# Reading a minibinder interface with DNMP kinase

Our target, DNMP kinase from Marseilleviridae: MRVAFGPFMRSGKDTACLFLQKEYGGKILSFSWLLYKACNQLQETLGIPVEKDRNLLLQVGAYAKEKDPLVFVKQVREQIELNREGNIFVSDVRRKEEADMLKTQGFILIKILRDVPREYSEMEEKASALDVWDIVLDNNGTLQDFEESLKLILSR

Our starting minibinder, 73 residues long: SAQEEENARLRKIYKAEGRELLAEARRAMAAGDPEREGNLFTLASALEEFIEDDEDPGDMEDLLAEYRAYIDQ

The two are predicted to dock like this:
């Protein structure tokens, strides 16, 4: 089973991955993991508090992509290649290059829609408009409704 | 309304529990088990959103139970 979710924050995509991993076993991967890890290590090395710092994430991310535009995509591809036999769930598809790589690896891409009172970023809106999403799933019911929908979609 | 006040009270309690669980997840990540690091990263992400969101308190209770079971693996 190879399934990826995106693009909207607070849509339930992380919860979906956690539920599926618990239900079916496998591994959860994230395109953002390497950036957060690098930022946390930088803060630790400098002796400043390890915390989410939006400005640091933007600056380190920009530097990393300037050196290798695909660095965050490559780390996920490497983990997929190391785990050929098991289920893999990806929690944060937000870019065309991410989606394209996952499609070459046999992933089903699911867009989760949820009515939350927040403003979507330009990146989220652009990602939602991409012609990459195999399934669109509404998450506007209960948690049980959401979990049942995931099981039904993936069992056919 | 009384229902809205009760919901706000329960959300405050559950978010405090969520913050404690997030701290546990971050400590577990710092322990450096490579087999769990990616899963714990995703759990921490889910908990960050859980703390910010105003979910139905019944769902919040169910989510906390699921997240706790996840850490206790």
């Amino acid at each position: 089973m190879r399934v990826a979710f995106g693009p909207f924050m607070r849509s339930g995509k992380d919860t979906a991955c956690l539920f599926l991993q618990k239900e079916y076993g496998g591994k959860i991967l994230s395109f953002s993991w390497l950036l957060y890890k690098a930022c946390n290590q930088l803060q630790e090395t400098l002796g400043i508090p390890v915390e989410k710092d939006r400005n640091l994430l933007l600056q380190v991310g920009a530097y990393a992509k300037e050196k290798d535009p695909l660095v965050f995509v490559k780390q996920v591809r490497e983990q997929i290649e190391l785990n050929r036999e098991g289920n893999i769930f990806v929690s944060d598809v937000r870019r065309k290059e991410e989606a394209d790589m996952l499609k070459t690896q046999g992933f089903i891409l699911i867009k989760i829609l949820r009515d939350v009172p927040r403003e979507y970023s330009e990146m989220e809106e652009k990602a939602s408009a991409l012609d990459v999403w195999d399934i669109v799933l509404d998450n506007n019911g209960t948690l049980q409704d959401f979990e049942e929908s995931l099981k039904l979609i993936l069992s056919r | 309304s009384a229902q809205e006040e009760e919901n706000a009270r329960l959300r405050k309690i559950y978010k405090a529990e969520g913050r404690e669980l997030l701290a546990e997840a971050r400590r577990a990540m710092a322990a450096g088990d490579p087999e769990r690091e990616g899963n714990l990263f995703t759990l921490a992400s889910a908990l960050e959103e859980f703390i910010e969101d105003d979910e139905d308190p019944g769902d919040m209770e169910d989510l906390l139970a699921e997240y706790r079971a996840y850490i206790d693996q």

On the target, the site offered nonpolar surface at Leu18, Phe19, Ile28, Trp33, Tyr36 and Leu143, polar groups at Thr15 and Gln21, and charges including Arg10, Asp14 and Arg114. The binder faced it with its second and third helices and the loop between them. Every structure and outcome here was predicted by computation, and none was checked by experiment.

Each round began from the best design so far, which we'll call the parent sequence.

## Round 1: p.Asn39Leu and p.Tyr67Ile

Binder Asn39, in helix 2, hydrogen-bonded to the target's Ile28 backbone, while Tyr67, in helix 3, bonded to target Thr15 and leaned on Leu18. Relative to the parent sequence, these mutations were predicted to disfavor complex formation, and were dropped. Leu39 only grazed the target and Ile67 made no lasting contact, so either lost hydrogen bond could have mattered.

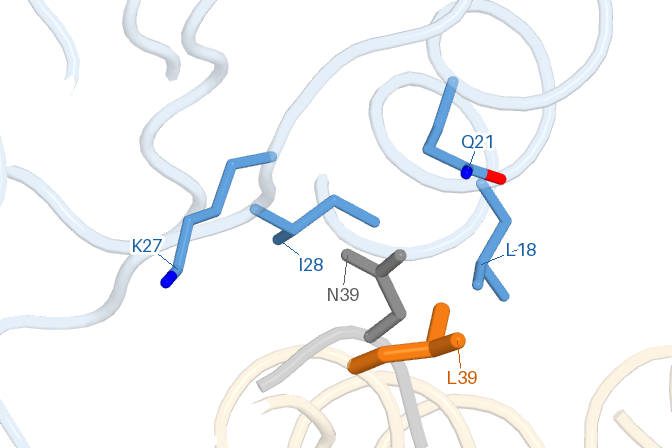
Here is p.Asn39Leu, old side chain gray and new orange, with target Leu18, Gln21, Lys27 and Ile28 in blue. The close-ups each come from a single predicted structure, whose polar contacts are dashed; only those that persist from model to model count as bonds in the text.

## Round 2: p.Asn39Thr and p.Glu66Leu

Binder Asn39 still held the target's Ile28 backbone, and Glu66, in helix 3, sat near the like-charged target Glu147. The prediction for this pair: probable improvement, so both were kept. Thr39 hydrogen-bonded to target Gln21, and Leu66 nestled against target Phe19 and Lys22. Trading repulsion for nonpolar contact plausibly helped, though neither mutation was tried alone.

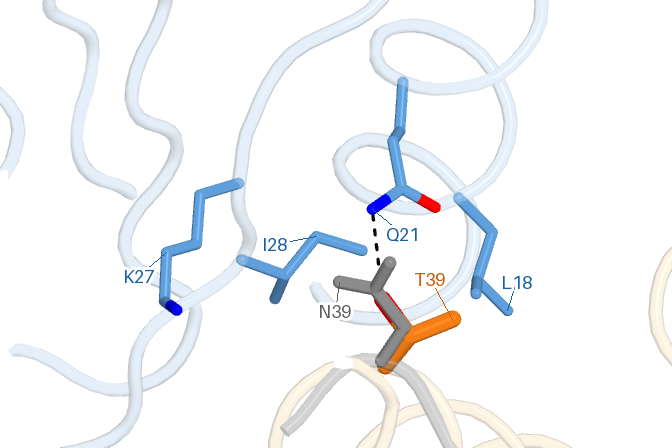
We see p.Asn39Thr beside target Leu18, Gln21, Lys27 and Ile28.

## Round 3: p.Leu43Ala

Binder Leu43, in helix 2, rested on target Leu18. It was trimmed to alanine, and the predicted outcome was essentially no change, so leucine stayed. Alanine still reached Leu18, suggesting that a small side chain sufficed.

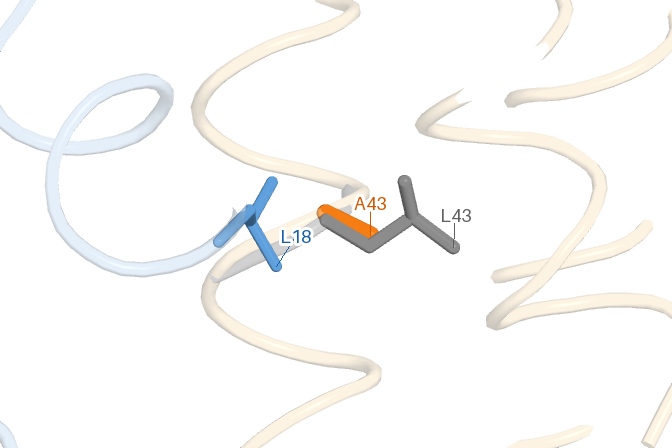
This is p.Leu43Ala beside target Leu18.

## Round 4: p.Thr39Leu

Binder Thr39 hydrogen-bonded to target Gln21. With leucine introduced, what we saw was looser predicted binding, and threonine remained. Leucine touched Gln21, but its side chain could offer no hydrogen bond, which probably explained the decline.

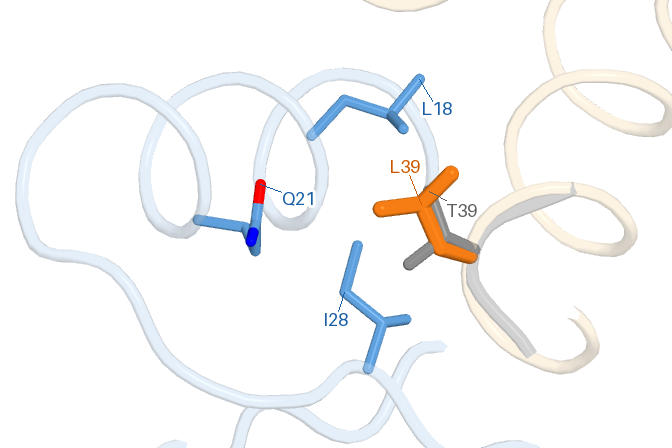
Target Leu18, Gln21 and Ile28 appear with p.Thr39Leu.

## Round 5: p.Thr42Phe and p.Leu43Ile

Binder Thr42, in helix 2, fitted against target Asp14, Leu18 and Ile28, sharing Leu18 with its neighbor Leu43. The mutated interface was predicted to be far worse than the parent's, and was rejected. Phe42 met target Ile28 and Ser91, and Ile43 kept the Leu18 contact, but binder Thr39 and Tyr67 lost their hydrogen bonds. The bulky ring may have wedged the surfaces apart, although isoleucine could have contributed.

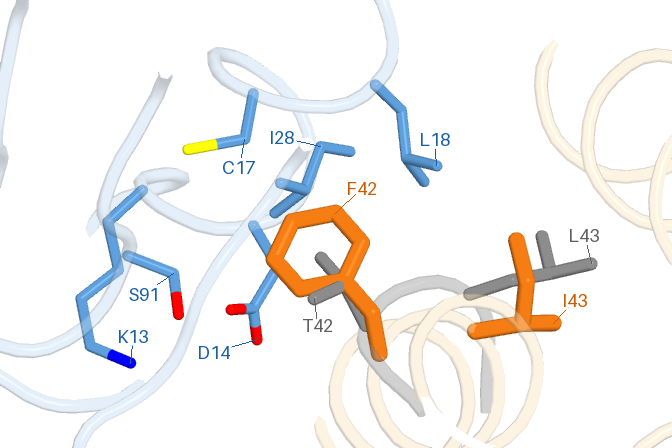
Here are p.Thr42Phe and p.Leu43Ile near target Asp14, Leu18, Ile28 and Ser91.

## Round 6: p.Asp62Tyr and p.Tyr67Ser

In helix 3, binder Asp62 skimmed target Leu143, while Tyr67 engaged target Thr15 and Leu18. Relative to the parent sequence, the modelled pair seemed to disfavor complex formation, and was discarded. Tyr62 reached target Phe19, Leu143 and Gln144 and hydrogen-bonded to Glu147. However, Ser67 had no stable partner and binder Leu63 left target Leu143, losses that apparently outweighed the gains.

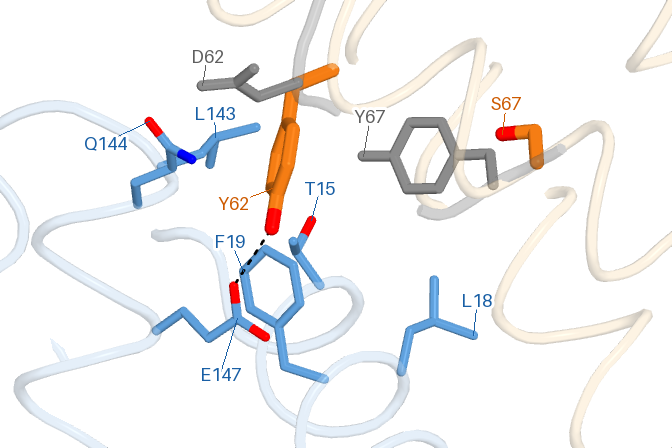
We see p.Asp62Tyr and p.Tyr67Ser with target Thr15, Leu18, Phe19, Leu143 and Glu147.

## Round 7: p.Asp53Gly

In the binder's loop, Asp53 formed a salt bridge with target Arg10. The computed verdict on glycine: probable improvement, and it joined the parent sequence. Gly53 hardly touched Arg10, so the contacts didn't explain the gain. Perhaps glycine's backbone freedom eased the turn.

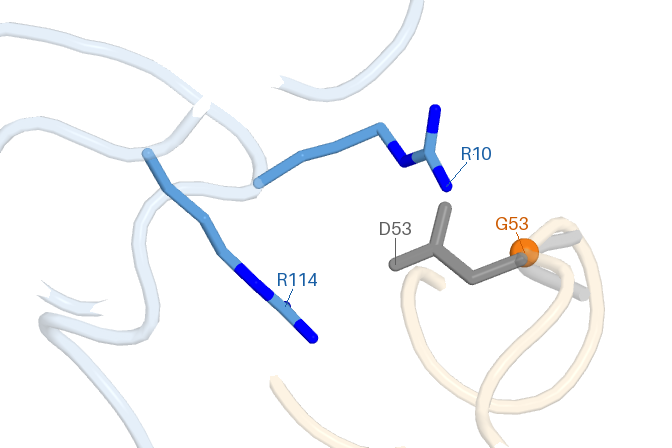
This is p.Asp53Gly near target Arg10 and Arg114.

## Round 8: p.Glu37Trp

Binder Glu37, in helix 2, lay against target Trp33 and formed a salt bridge with Lys37. Tryptophan went in, and predicted binding declined, so glutamate stayed. The ring contacted target Trp33 and Tyr36, but the salt bridge vanished and binder Phe41 lost Trp33. The two binder aromatics may have competed for one surface.

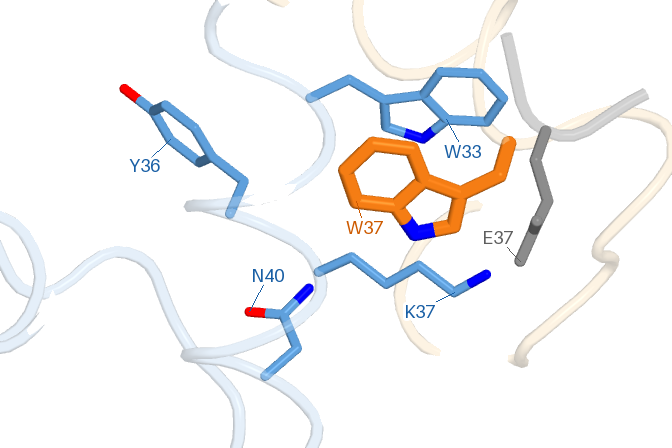
Target Trp33, Tyr36 and Lys37 appear with p.Glu37Trp.

## Round 9: p.Asp56Pro and p.Asp59Ser

The binder's loop residue Asp56 had no regular target partner, whereas Asp59, in helix 3, touched target Thr142 and Leu143 and hydrogen-bonded to the latter's backbone. Introducing both mutations gave looser predicted binding, and neither was kept. Neither new residue held the target. Losing Asp59's grip was a plausible cause, but proline might also have strained the loop.

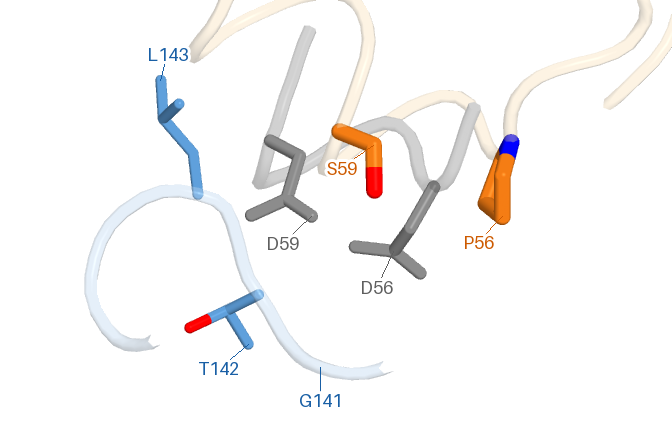
Here are p.Asp59Ser and p.Asp56Pro with target Gly141, Thr142 and Leu143.

## Round 10: p.Leu63Phe and p.Tyr67Arg

In helix 3, binder Leu63 pressed against target Leu143, and Tyr67 held target Thr15 and Leu18. The predicted interface came out far worse than that of the parent sequence, which stood. Both replacements lost consistent contact, and binder Asp59 let go too. Extra bulk, added charge or both may have displaced the helix.

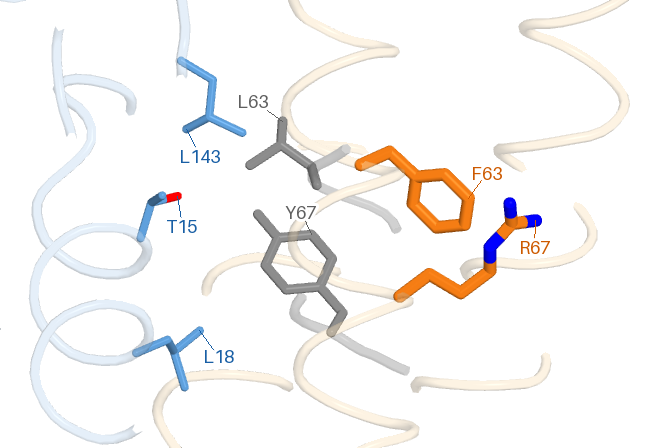
We see p.Leu63Phe and p.Tyr67Arg with target Thr15, Leu18 and Leu143.

## Round 11: p.Thr42His

Binder Thr42 sat among target Asp14, Leu18 and Ile28. Relative to the parent sequence, histidine was predicted to strongly disfavor complex formation, and was rejected. It hydrogen-bonded to target Asp14 and Ser91 and touched Ile28 and Ser30, yet both it and binder Leu43 lost target Leu18. New hydrogen bonds apparently couldn't pay for a ring in a tight space.

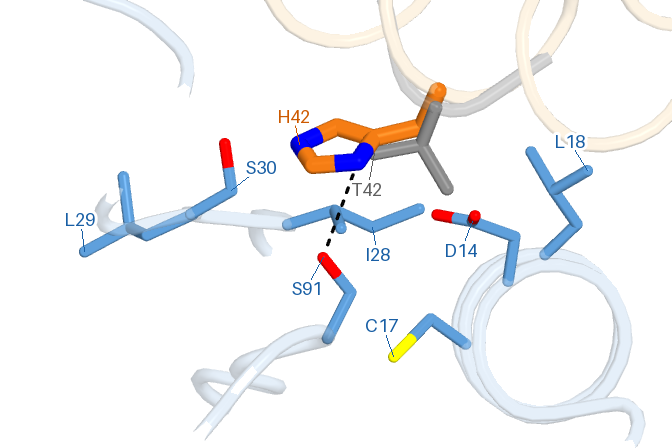
This is p.Thr42His among target Asp14, Leu18, Ile28, Ser30 and Ser91.

## Round 12: p.Leu43Phe and p.Glu48Lys

In helix 2, binder Leu43 contacted target Leu18, and Glu48 by now only brushed target Lys52. The prediction for the pair: probable impairment, so both were dropped. Phe43 kept the Leu18 contact, Lys48 brought positive charge near target Lys52, and binder Thr42 lost target Ile28. Crowding and repulsion were both candidate causes.

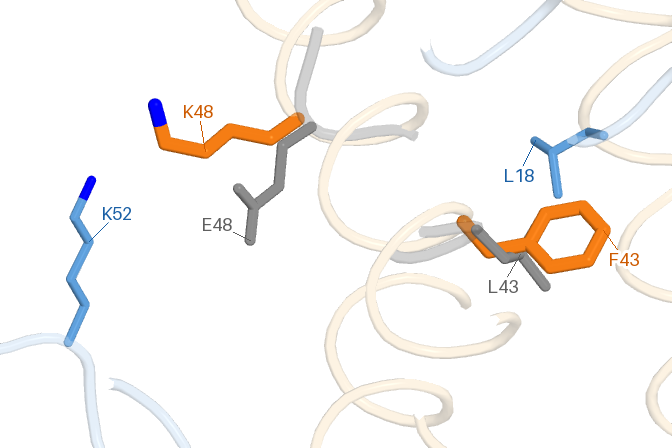
Target Leu18 and Lys52 appear with p.Leu43Phe and p.Glu48Lys.

## Round 13: p.Gly38Phe

Binder Gly38, in helix 2, scarcely reached target Ile28. It became phenylalanine, and predicted binding was about unchanged, so glycine stayed. The ring found target Lys27, Leu29, Trp33 and Gln79, and the contacts left it unclear why that earned nothing.

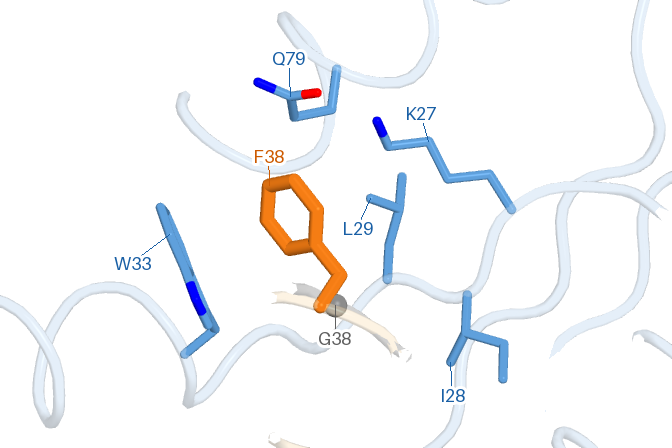
Here is p.Gly38Phe with target Lys27, Leu29, Trp33 and Gln79.

## Round 14: p.Asp54Trp and p.Leu63Gln

The binder's loop residue Asp54 grazed target Arg10, while Leu63 leaned on target Leu143. With both mutated, we saw much looser predicted binding, and the parent sequence stood. Trp54 found no lasting partner, Gln63 hardly reached Leu143, and binder Asp59, Leu66 and Tyr70 lost contacts. Polar glutamine may have unsettled helix 3, though tryptophan's share was unknown.

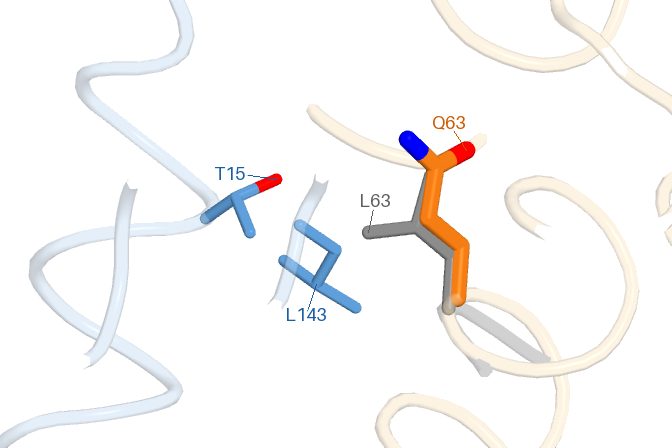
We see p.Leu63Gln beside target Thr15 and Leu143.

## Round 15: p.Leu63Asp

This time binder Leu63, the partner of target Leu143, changed alone. The interface was predicted to be far worse than the parent's, so leucine remained. Aspartate made no stable contact, and several helix 2 interactions shifted, with binder Ser45 losing its hydrogen bond to target Asp14. Burying charge is costly, and the three replacements together suggested a need for both leucine's nonpolar character and its shape.

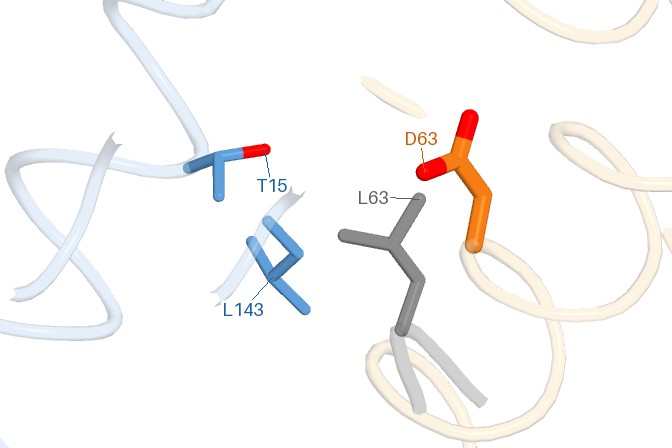
This is p.Leu63Asp beside target Thr15 and Leu143.

## Round 16: p.Tyr70His

Near the end of helix 3, binder Tyr70 lay against target Leu18 and Gln21, hydrogen-bonding to Gln21 and the backbones of Leu18 and Lys22. Relative to the parent sequence, histidine was predicted to favor complex formation, and was carried forward. It preserved those contacts except the Lys22 bond, while binder Ala69 settled against target Lys22. The smaller ring perhaps allowed a closer fit.

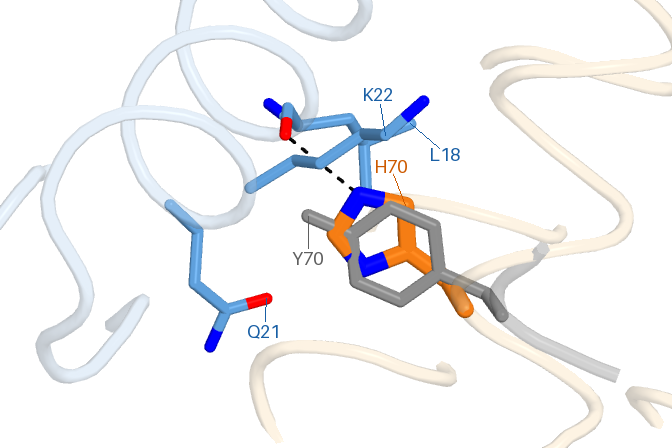
Target Leu18, Gln21 and Lys22 appear with p.Tyr70His.

## Round 17: p.Asp59Leu

Binder Asp59 touched target Thr142 and Leu143 and bonded to the latter's backbone. The prediction for leucine: probably a wash, so aspartate stayed. Leu59 retained only target Leu143, which binder Asp62 now also touched, while binder Leu66 lost some packing. Nonpolar contact may have compensated for the hydrogen bond, something the earlier serine couldn't offer.

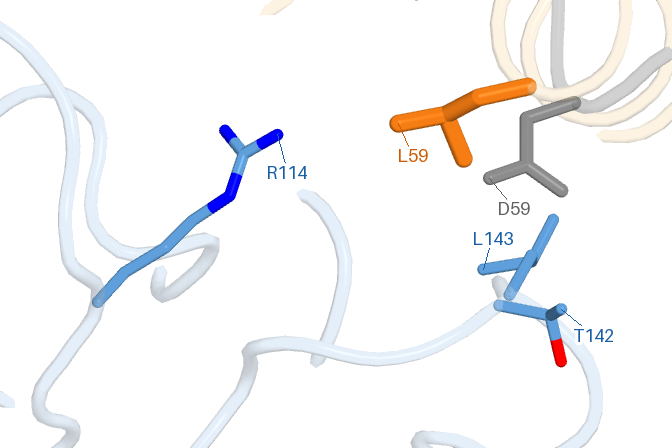
Here is p.Asp59Leu near target Arg114, Thr142 and Leu143.

## Round 18: p.Leu43Phe

Binder Leu43, resting on target Leu18, became phenylalanine with no accompanying mutation. The predicted outcome was a large decline, and leucine stayed. Phe43 still touched Leu18, but binder Leu66 no longer did, and binder Glu52 lost its salt bridge to target Arg10. Since alanine had been tolerated, excess bulk was the likely problem.

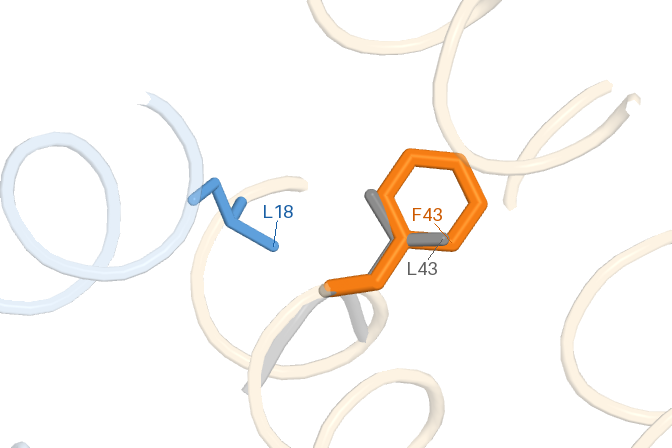
We see p.Leu43Phe beside target Leu18.

## Round 19: p.Thr42His and p.Leu66Asn

Binder Thr42 contacted target Asp14, Leu18 and Ile28, while binder Leu66 covered target Leu18, Phe19 and Lys22. Introducing the pair gave much looser predicted binding, and neither was retained. His42 again bonded to target Asp14 and Ser91, Asn66 exchanged packing for a hydrogen bond to target Lys22, and binder Tyr67 lost its bond to target Thr15. Histidine alone had been very damaging, so it could have explained much of this.

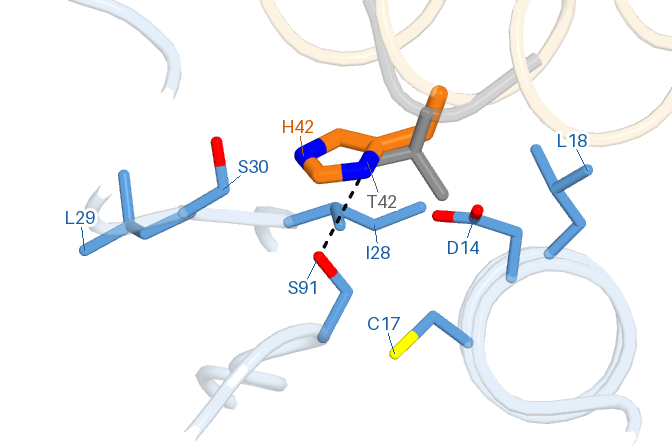
This is p.Thr42His with target Asp14, Leu18, Ile28 and Ser91.

## What the target wants from a binder

The best design carried p.Asn39Thr, p.Asp53Gly, p.Glu66Leu and p.Tyr70His. Its interface was confidently modelled and predicted to be far better than the starting one.

Its sequence: SAQEEENARLRKIYKAEGRELLAEARRAMAAGDPEREGTLFTLASALEEFIEGDEDPGDMEDLLALYRAHIDQ

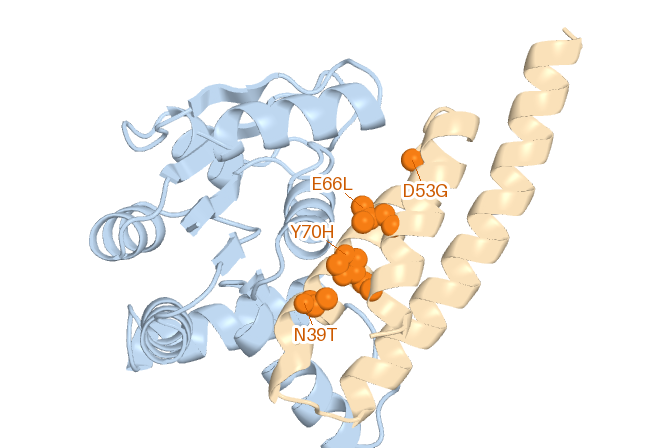
The whole complex shows the target in pale blue, the binder in pale orange and the side chains changed from the start as orange spheres.

Along binder helix 2, the predictions favored compact side chains: threonine at 42 against target Asp14, Leu18 and Ile28, leucine or alanine at 43, and a small hydrogen-bonding residue at 39 facing target Gln21. Along helix 3, they favored leucine at 63 against target Leu143, leucine at 66 over target Phe19, and histidine at 70 beside target Gln21. Tyrosine at 67 looked worth keeping, although positions 66 and 67 only ever changed alongside others.

Around that core, they favored glycine at binder position 53 and glutamate over tryptophan at 37, and accepted aspartate or leucine at 59. Binder Phe41 on the target's aromatic patch, Ser45 at target Asp14, and the glutamates facing target Arg10 and Arg114 also made contact, but were never varied.

The predictions argued against rings at binder positions 42 and 43, against negative charge at 63, and probably against any loss of that leucine's fit. Above all, they favored preserving the packing around target Leu18 and Leu143 over simply adding contacts.